The binder covers a surface of peptide deformylase made up of several loops, short strands and the sides of neighbouring helices. It is a 63-residue minibinder that starts out meeting this surface with its N-terminal loop, helix 1 and helix 3. All structures and effects on binding described here are computed, not measured.

Target sequence: MLKSRSSEVTDFDEALALEIERMFELMKDGLGVGLAAPQAGKLRRLLVFQTNADAIPQELVNPEIEWLSDETEVAAEGCLSIPRVIVDVDRPLYARVRGRDRSGAEVLIEASGHEARVLQHEIDHLDGVLILDRTEKKQRKGAMKALRRGESYSPHEED

Starting binder sequence: MNYPLDPEAEGYRLAMRYRAAMKRATTREERIRELRRFIRIAKRKGNDFAYKRLKAQLAEVSQ

In silico complex, binder last:
Amino acid sequence: MLKSRSSEVTDFDEALALEIERMFELMKDGLGVGLAAPQAGKLRRLLVFQTNADAIPQELVNPEIEWLSDETEVAAEGCLSIPRVIVDVDRPLYARVRGRDRSGAEVLIEASGHEARVLQHEIDHLDGVLILDRTEKKQRKGAMKALRRGESYSPHEED
Amino acid sequence: MNYPLDPEAEGYRLAMRYRAAMKRATTREERIRELRRFIRIAKRKGNDFAYKRLKAQLAEVSQ
């Protein structure tokens, strides 16, 4: 499921709205800043995110990356679908993402930093791409070795 | 589903520990106890995002 490509949403109805509200709750309950529908067990091109605790959660239906900056930043990422693994992922610092809200109205998000990283991370899930696919070969091999041994993996020591 | 609450690995670890604890908390009283425990941890670690999120959840459960 996590390696599969999700399907486009075609119906902007009450069922979609209920699905979005459920995903908001799953994200909040897990202390997450983002969630993609495959992680909730549905192969649909739908994601939710909230990178500021004071902001309301937002949905993006059928998201597409319209533009990515040449400037990038390396930062540590984790994913609850790959427990106990943290890897460094190099990502564009700025992203322009187009999609729709639950009503089918167009939404354009110009994101930077952490928000841009979260959106790219969640869109990767819709394409069956995991952080292990994005990190460098050395870290992927180390993470895979640790997973086989039932151990944690981090590119940095924690104090 | 989850991306760490902040760019530091500690936010991800906090989220994983919290999820495990809440799976075990099957009563309202147990959930309140765990929420209070993790609010203290988030505050001690300076994780403002988690602190605010958990405080809101505690308020909801306590109604």
């Amino acid at each position: 499921m996590l390696k599969s490509r999700s399907s486009e949403v075609t119906d902007f109805d009450e069922a979609l709205a209920l699905e979005i509200e459920r995903m908001f709750e799953l994200m909040k309950d897990g202390l997450g800043v983002g969630l993609a529908a495959p992680q909730a067990g549905k192969l649909r091109r739908l994601l939710v995110f909230q990178t500021n605790a004071d902001a309301i959660p937002q949905e993006l239906v059928n998201p597409e990356i319209e533009w990515l900056s040449d400037e990038t930043e390396v930062a540590a990422e984790g994913c609850l679908s790959i427990p106990r693994v943290i890897v460094d992922v190099d990502r564009p610092l700025y992203a322009r993402v187009r999609g729709r809200d639950r009503s089918g109205a167009e939404v354009l998000i110009e994101a930077s930093g952490h928000e841009a990283r979260v959106l790219q991370h969640e869109i990767d899930h819709l394409d069956g791409v995991l952080i292990l696919d994005r990190t460098e070969k050395k870290q992927r091999k180390g993470a895979m070795k640790a997973l086989r041994r039932g151990e944690s993996y981090s590119p940095h020591e924690e104090d | 589903m989850n991306y760490p609450l902040d760019p530091e690995a500690e936010g991800y670890r906090l989220a994983m520990r919290y999820r495990a604890a809440m799976k075990r908390a099957t009563t309202r009283e147990e959930r309140i106890r765990e929420l209070r425990r993790f609010i203290r941890i988030a505050k001690r670690k300076g994780n403002d995002f988690a602190y605010k999120r958990l405080k809101a959840q505690l308020a909801e459960v306590s109604q």

Each step makes one or more replacements in the parent, the best binder so far, and is compared with it.

Step 1 changes Y to F at position 18, where the helix 1 tyrosine rests on target L31. The variant scores level with the parent and is not kept. Phenylalanine makes the same contact, which suggests that the hydroxyl adds little.

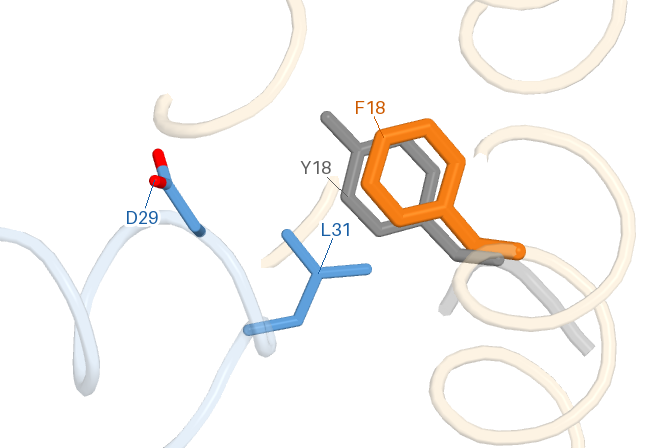
Y to F at position 18, with the old side chain in gray, the new one in orange and target D29 and L31 in blue. The close-ups each come from a single predicted structure, whose polar contacts are dashed; the discussion ignores those that don't recur across predictions.

Step 2 combines R to H at position 19 with F to N at position 49. The helix 1 arginine lies against target G30 and L80, and the helix 3 phenylalanine against target V33, T51, N52 and A53. The variant ranks lower and cannot be placed reliably on the target. Exchanging a broad nonpolar ring for a small amide may cost packing, but neither replacement is tested alone.

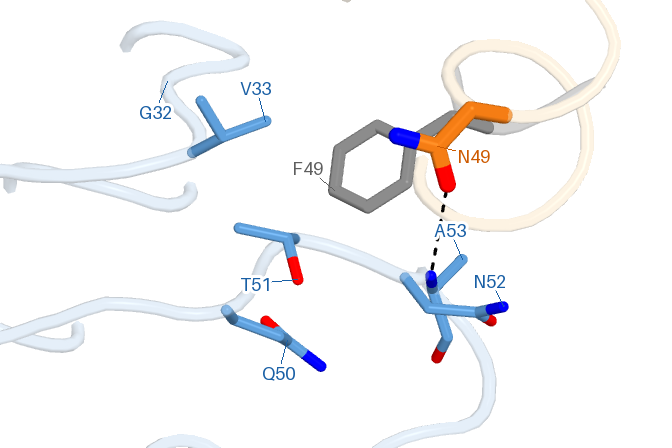
F to N at position 49, beside target V33, T51, N52 and A53.

Step 3 changes P to V at position 4, A to K at position 15, R to D at position 19 and F to L at position 49. The proline grazes target V33 and H114, the alanine meets target L31, and the other two sit as just described. The result scores below the parent, with no dependable binding geometry. Binder R19 and F49 are again both lost, so the cause remains unassigned.

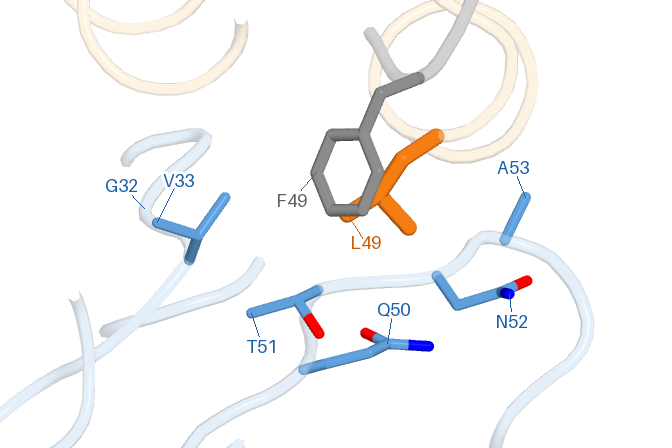
F to L at position 49, with target V33 and Q50 to A53.

Step 4 changes N to M at position 2, in the N-terminal loop, where asparagine only brushes target G32, G34, G78 and H121. The replacement is predicted to stabilize the complex and is carried forward. Methionine packs among target V33, E77, R117, V118 and H121, while its backbone hydrogen-bonds to target E122 and the backbone of V33 and G34. The flexible nonpolar side chain probably fills this pocket and holds the loop against the target strand.

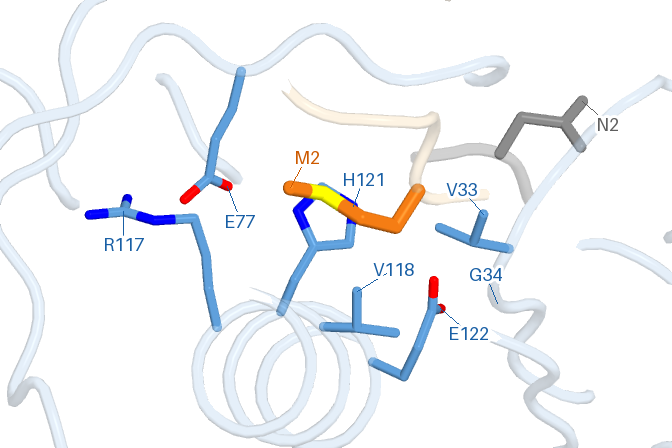
N to M at position 2, among target V33, G34, E77, R117, V118, H121 and E122.

Step 5 changes M to D at position 1, P to S at position 4, Y to I at position 12 and R to M at position 19. On the target, the methionine contacts a patch including M27, L35 and L80, the proline V33, and the arginine G30 and L80. The tyrosine covers target G78, C79 and I86 and hydrogen-bonds to the backbone of I82 and R84. The ranking hardly moves, and the parent stays. Aspartate hydrogen-bonds to target Q39 and H125 but approaches the like-charged E122, while isoleucine packs on target A76 to G78 and I86. Binder M2 loses some contacts, so gains and losses may cancel.

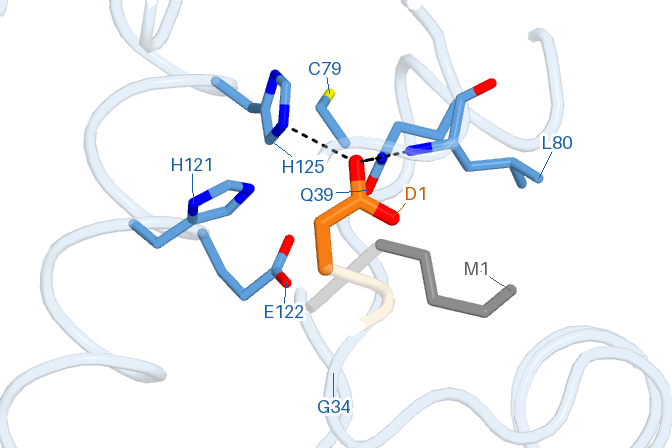
M to D at position 1, near target Q39, L80, E122 and H125.

Step 6 changes M to H at position 1, Y to M at position 12, K to N at position 52 and R to A at position 53. The first two start with the contacts just given. In helix 3, the lysine forms a salt bridge with target D54, and the arginine hydrogen-bonds to target Q50 and the backbone of M27 and G32. The variant scores far below the parent, and its position on the target is uncertain. Removing the polar links from helix 3 is a plausible cause, though the four effects cannot be separated.

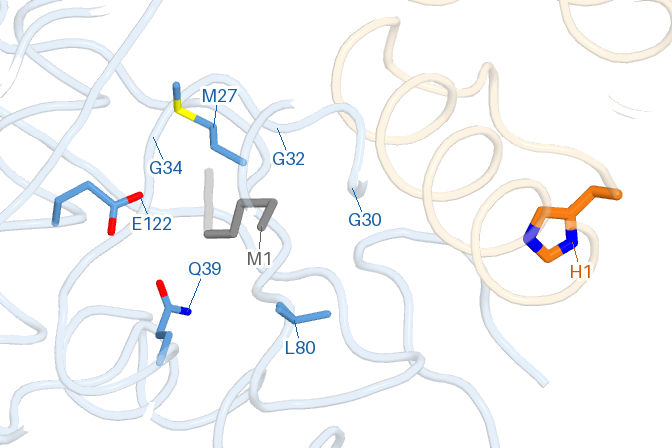
M to H at position 1, overlaid on the parent's pose, with target M27, Q39, L80 and E122.

Step 7 changes P to W at position 4, a loop residue touching target V33. The modelled interaction is essentially unchanged, and the replacement is left behind. Tryptophan leans on target H114 and neighbouring binder residues gain contact with target L80, while binder Q57 loses its hydrogen bond. The site appears to accept bulk without rewarding it.

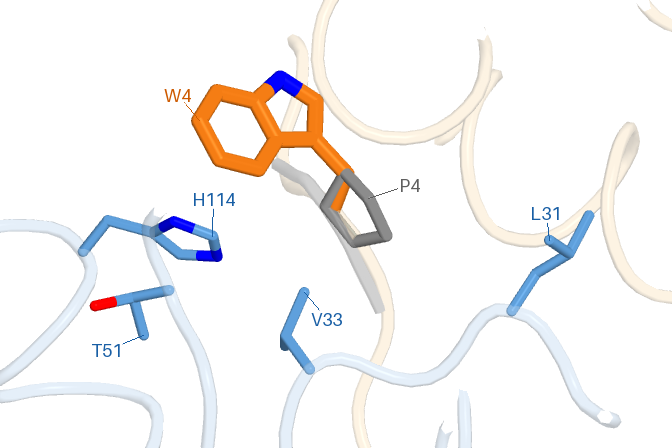
P to W at position 4, with target L31, V33, T51 and H114.

Step 8 pairs M to N at position 1 with A to Y at position 15. The methionine occupies its patch around target M27, L35 and L80, whereas the alanine now only skims target G30 and L31. The modelled interaction gets much weaker. Asparagine hydrogen-bonds to the backbone of target L80 and tyrosine reaches target L31, but binder M2 loses its packing on target V33 and its backbone bond to G34. Either replacement might be unseating the N-terminal loop.

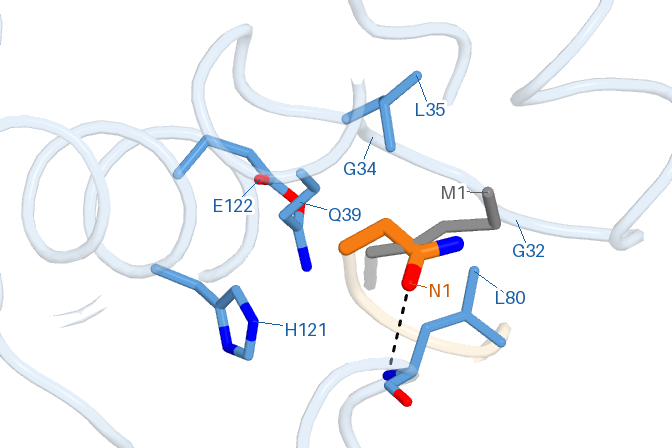
M to N at position 1, near target G34, L35, Q39 and L80.

Step 9 changes Q to L at position 57, where the helix 3 glutamine hydrogen-bonds to the backbone of target K28. The variant ranks higher and becomes the parent. Leucine makes only glancing contact with target K28, D29 and L31, and binder E60 comes near the like-charged target E25. These contacts do not explain the gain.

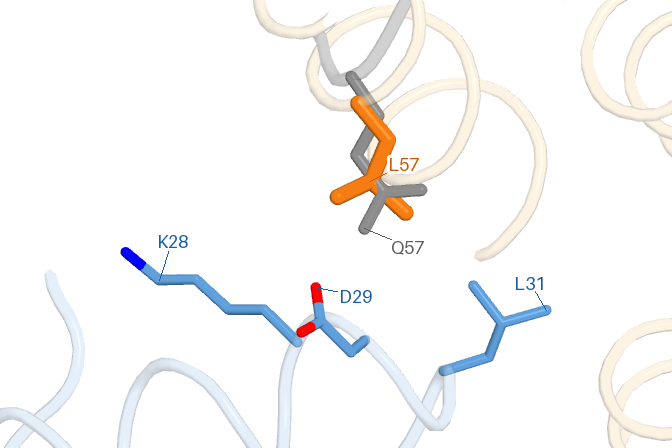
Q to L at position 57, beside target K28, D29 and L31.

Step 10 changes M to R at position 2 and A to P at position 9. The methionine fills the pocket by target V118 and H121, and the alanine touches target I86. Together the replacements are predicted to destabilize the complex. Arginine finds no lasting contact, and binder Y3 and P4 lose packing too. A positive charge probably suits a pocket bordered by target R117 poorly, although proline may also disturb helix 1.

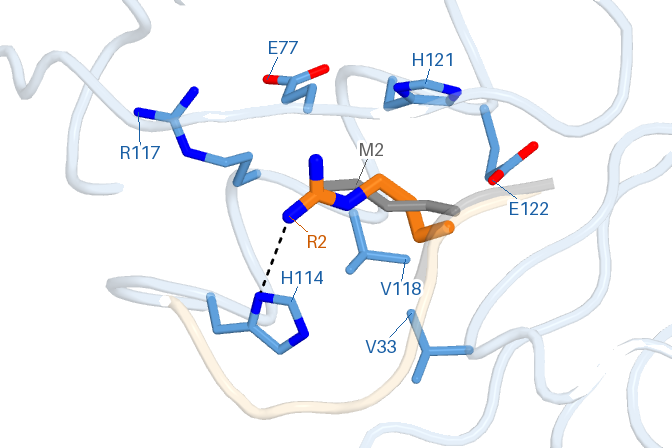
M to R at position 2, among target V33, E77, R117, V118 and H121.

Step 11 changes F to Y at position 49, whose ring lies on target V33 and T51 to A53. This design scores below the parent. Tyrosine hydrogen-bonds to the backbone of target G32 and Q50, but binder R53 loses its bonds to the backbone of target M27 and K28. The added hydroxyl seems to disrupt the neighbouring arginine's network, at a cost the new bonds do not repay.

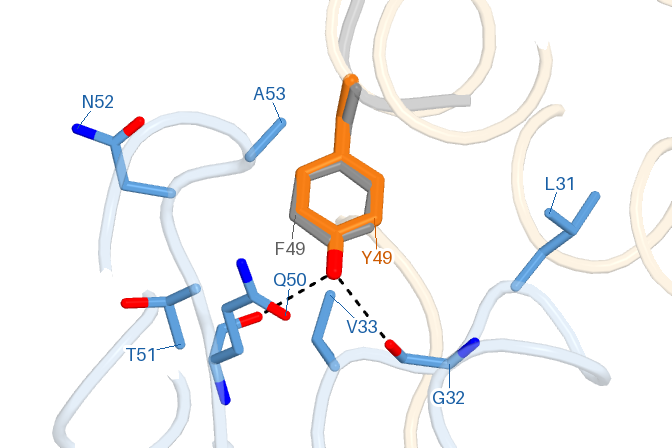
F to Y at position 49, with target G32, V33, Q50, N52 and A53.

Step 12 changes Y to F at position 3, L to G at position 5, E to G at position 8 and Y to F at position 18. Binder Y3 contacts target L31 and G32, and binder L5 contacts target A75, H114 and R117. The glutamate scarcely reaches target I86, and binder Y18 rests on target L31. The modelled interaction gets stronger, and all four replacements are kept. The phenylalanines retain target G32 and L31 respectively, while the glycines make little contact. The contacts offer no clear explanation, though glycine might let the loop settle with less strain.

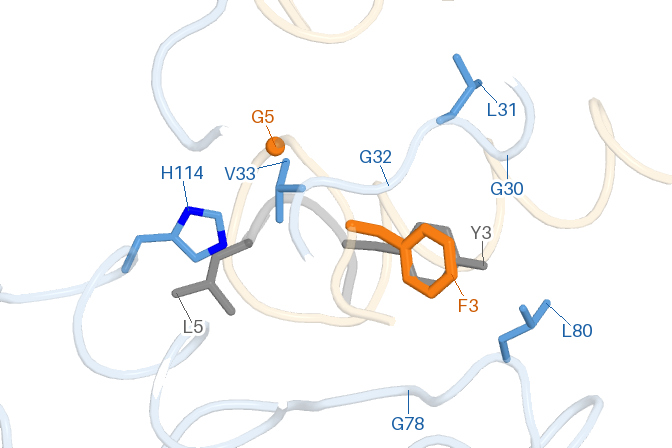
Y to F at position 3 and L to G at position 5, near target L31, G32, L80 and H114.

Step 13 changes F to L at position 18, again opposite target L31. The variant ranks far lower. Leucine still touches that residue, but binder M2 loses its backbone hydrogen bonds to target G34 and E122. Since tyrosine and phenylalanine perform alike here, an aromatic ring may help seat the whole binder in a way that leucine cannot.

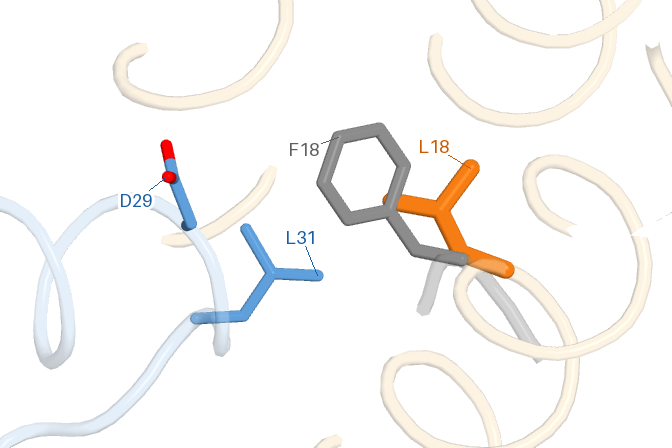
F to L at position 18, beside target D29 and L31.

Step 14 changes E to D at position 10 and Y to I at position 12, both in helix 1. The glutamate has no persistent partner, while the tyrosine packs on target G78, C79 and I86 and bonds to the backbone of I82 and R84. The pair scores above the parent and is carried forward. Isoleucine lies against target A76, E77, G78 and I86, and aspartate touches target D159 despite their like charges. Binder M1 and M2 also gain contacts. A compact branched side chain may fit position 12 well, but isoleucine also features in the neutral step 5 and is never tested alone.

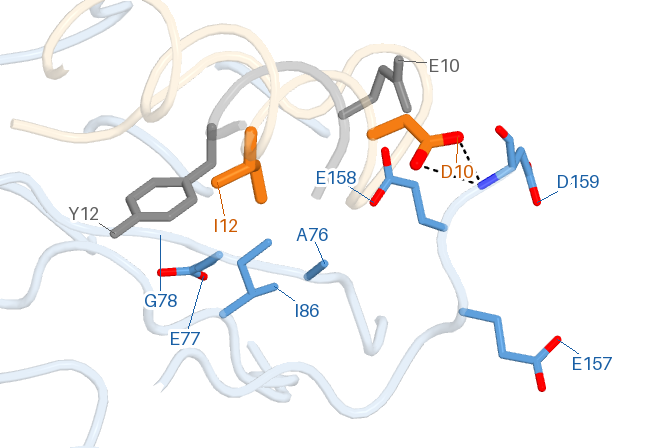
Y to I at position 12 and E to D at position 10, with target A76 to G78, I86 and D159.

Step 15 changes R to F at position 13. This helix 1 arginine hydrogen-bonds to target S154 and the backbone of H156, and lies along target E158. The replacement is predicted to destabilize the complex. Phenylalanine contacts target I86 instead, and binder A9 and D10 lose touch with the target's C-terminal tail. That acidic tail probably favors a positive hydrogen-bond donor over a nonpolar ring.

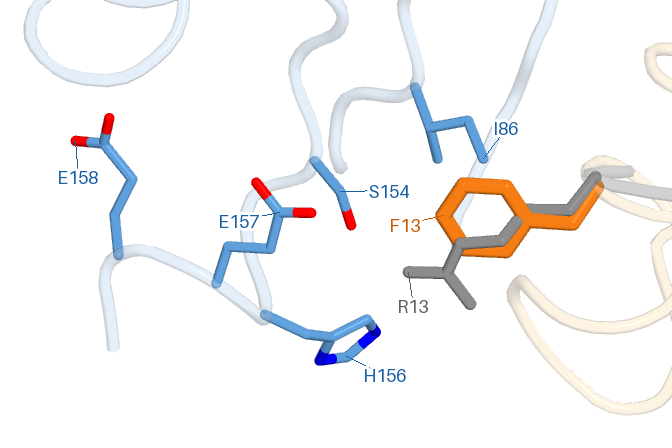
R to F at position 13, near target I86, S154, H156 and E158.

Step 16 combines D to Y at position 10, next to target D159, with K to D at position 52, the salt-bridge partner of target D54. The variant scores far below the parent. Tyrosine only grazes target E158, and binder R13 and R17 lose polar links to the tail. The new aspartate faces target D54 with the same charge, so repulsion is a likely contributor, although its share is unknown.

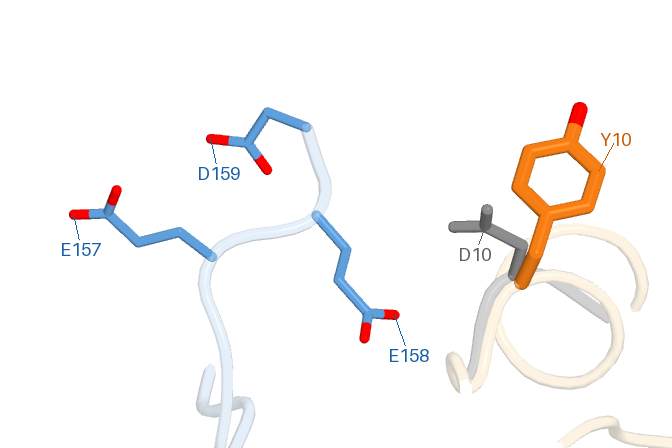
D to Y at position 10, beside target E157, E158 and D159.

Step 17 changes R to P at position 13 and R to L at position 53. The first arginine holds the target's tail, and the second hydrogen-bonds to target M27, G32 and Q50. The design ranks far lower, and no reliable arrangement of the complex emerges. Neither new side chain can supply those hydrogen bonds, and proline may distort helix 1, so both could contribute.

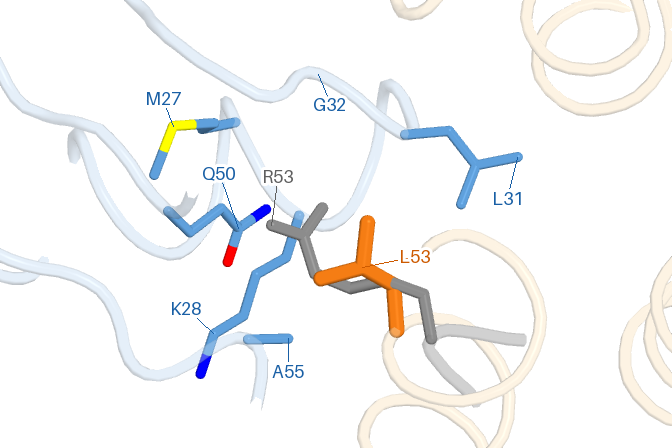
R to L at position 53, with target M27, K28, L31, G32 and Q50.

Step 18 changes I to E at position 12, where isoleucine covers target A76 to G78 and I86. The modelled interaction gets weaker. Glutamate hydrogen-bonds to the backbone of target G78 but gives up target A76, and binder M1 and M2 lose contacts. The new bond probably fails to offset placing a charge against a partly nonpolar patch.

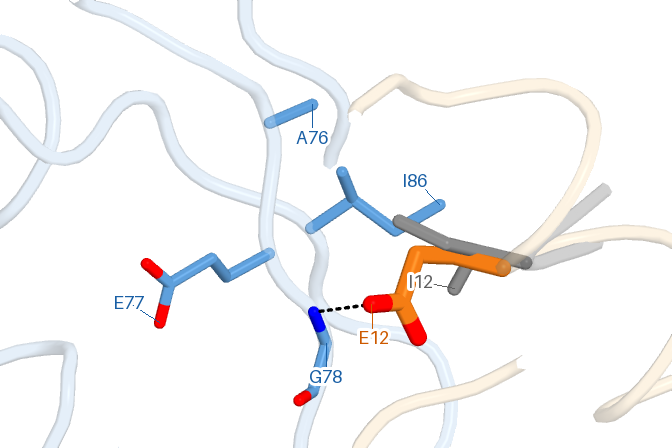
I to E at position 12, among target A76, E77, G78 and I86.

The best design is the one from step 14, which also carries the replacements from steps 4, 9 and 12. It ranks far higher than the starting binder, and its interface is predicted with confidence.

Final binder sequence: MMFPGDPGADGIRLAMRFRAAMKRATTREERIRELRRFIRIAKRKGNDFAYKRLKALLAEVSQ

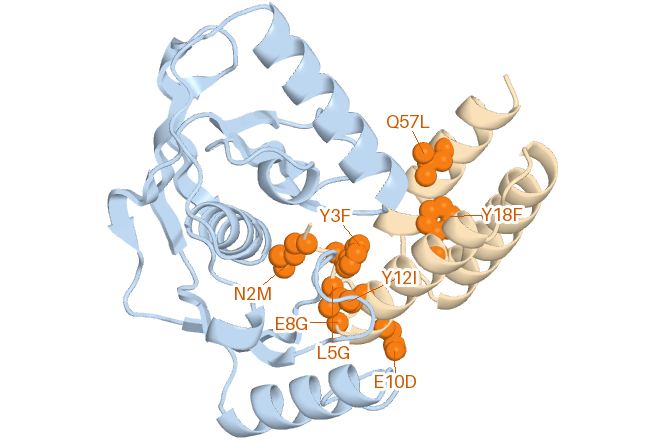
The whole final complex, with the target in pale blue, the binder in pale orange and side chains that differ from the start as orange spheres.

Against this target, the predictions favor an N-terminal loop anchored by methionine at position 2, with its side chain against target V118 and H121 and its backbone paired with target V33 and G34. Binder M1 packs alongside, although aspartate is tolerated there in one combination. In helix 1, they favor an uncharged packing residue such as isoleucine at position 12, arginine at position 13 for the acidic tail, and an aromatic ring at position 18 over target L31. In helix 3, they favor phenylalanine at position 49 and leucine at position 57. They also support keeping binder K52 opposite target D54 and binder R53 as a hydrogen-bond donor, though that evidence comes only from combined replacements.

The predictions disfavor glutamate at position 12, phenylalanine at position 13, leucine at position 18 and tyrosine at position 49. Less certainly, they disfavor arginine at position 2 and a negative charge at position 52. At positions 12 and 49 in particular, they favor preserving the surrounding contacts over adding a hydrogen bond that disturbs them.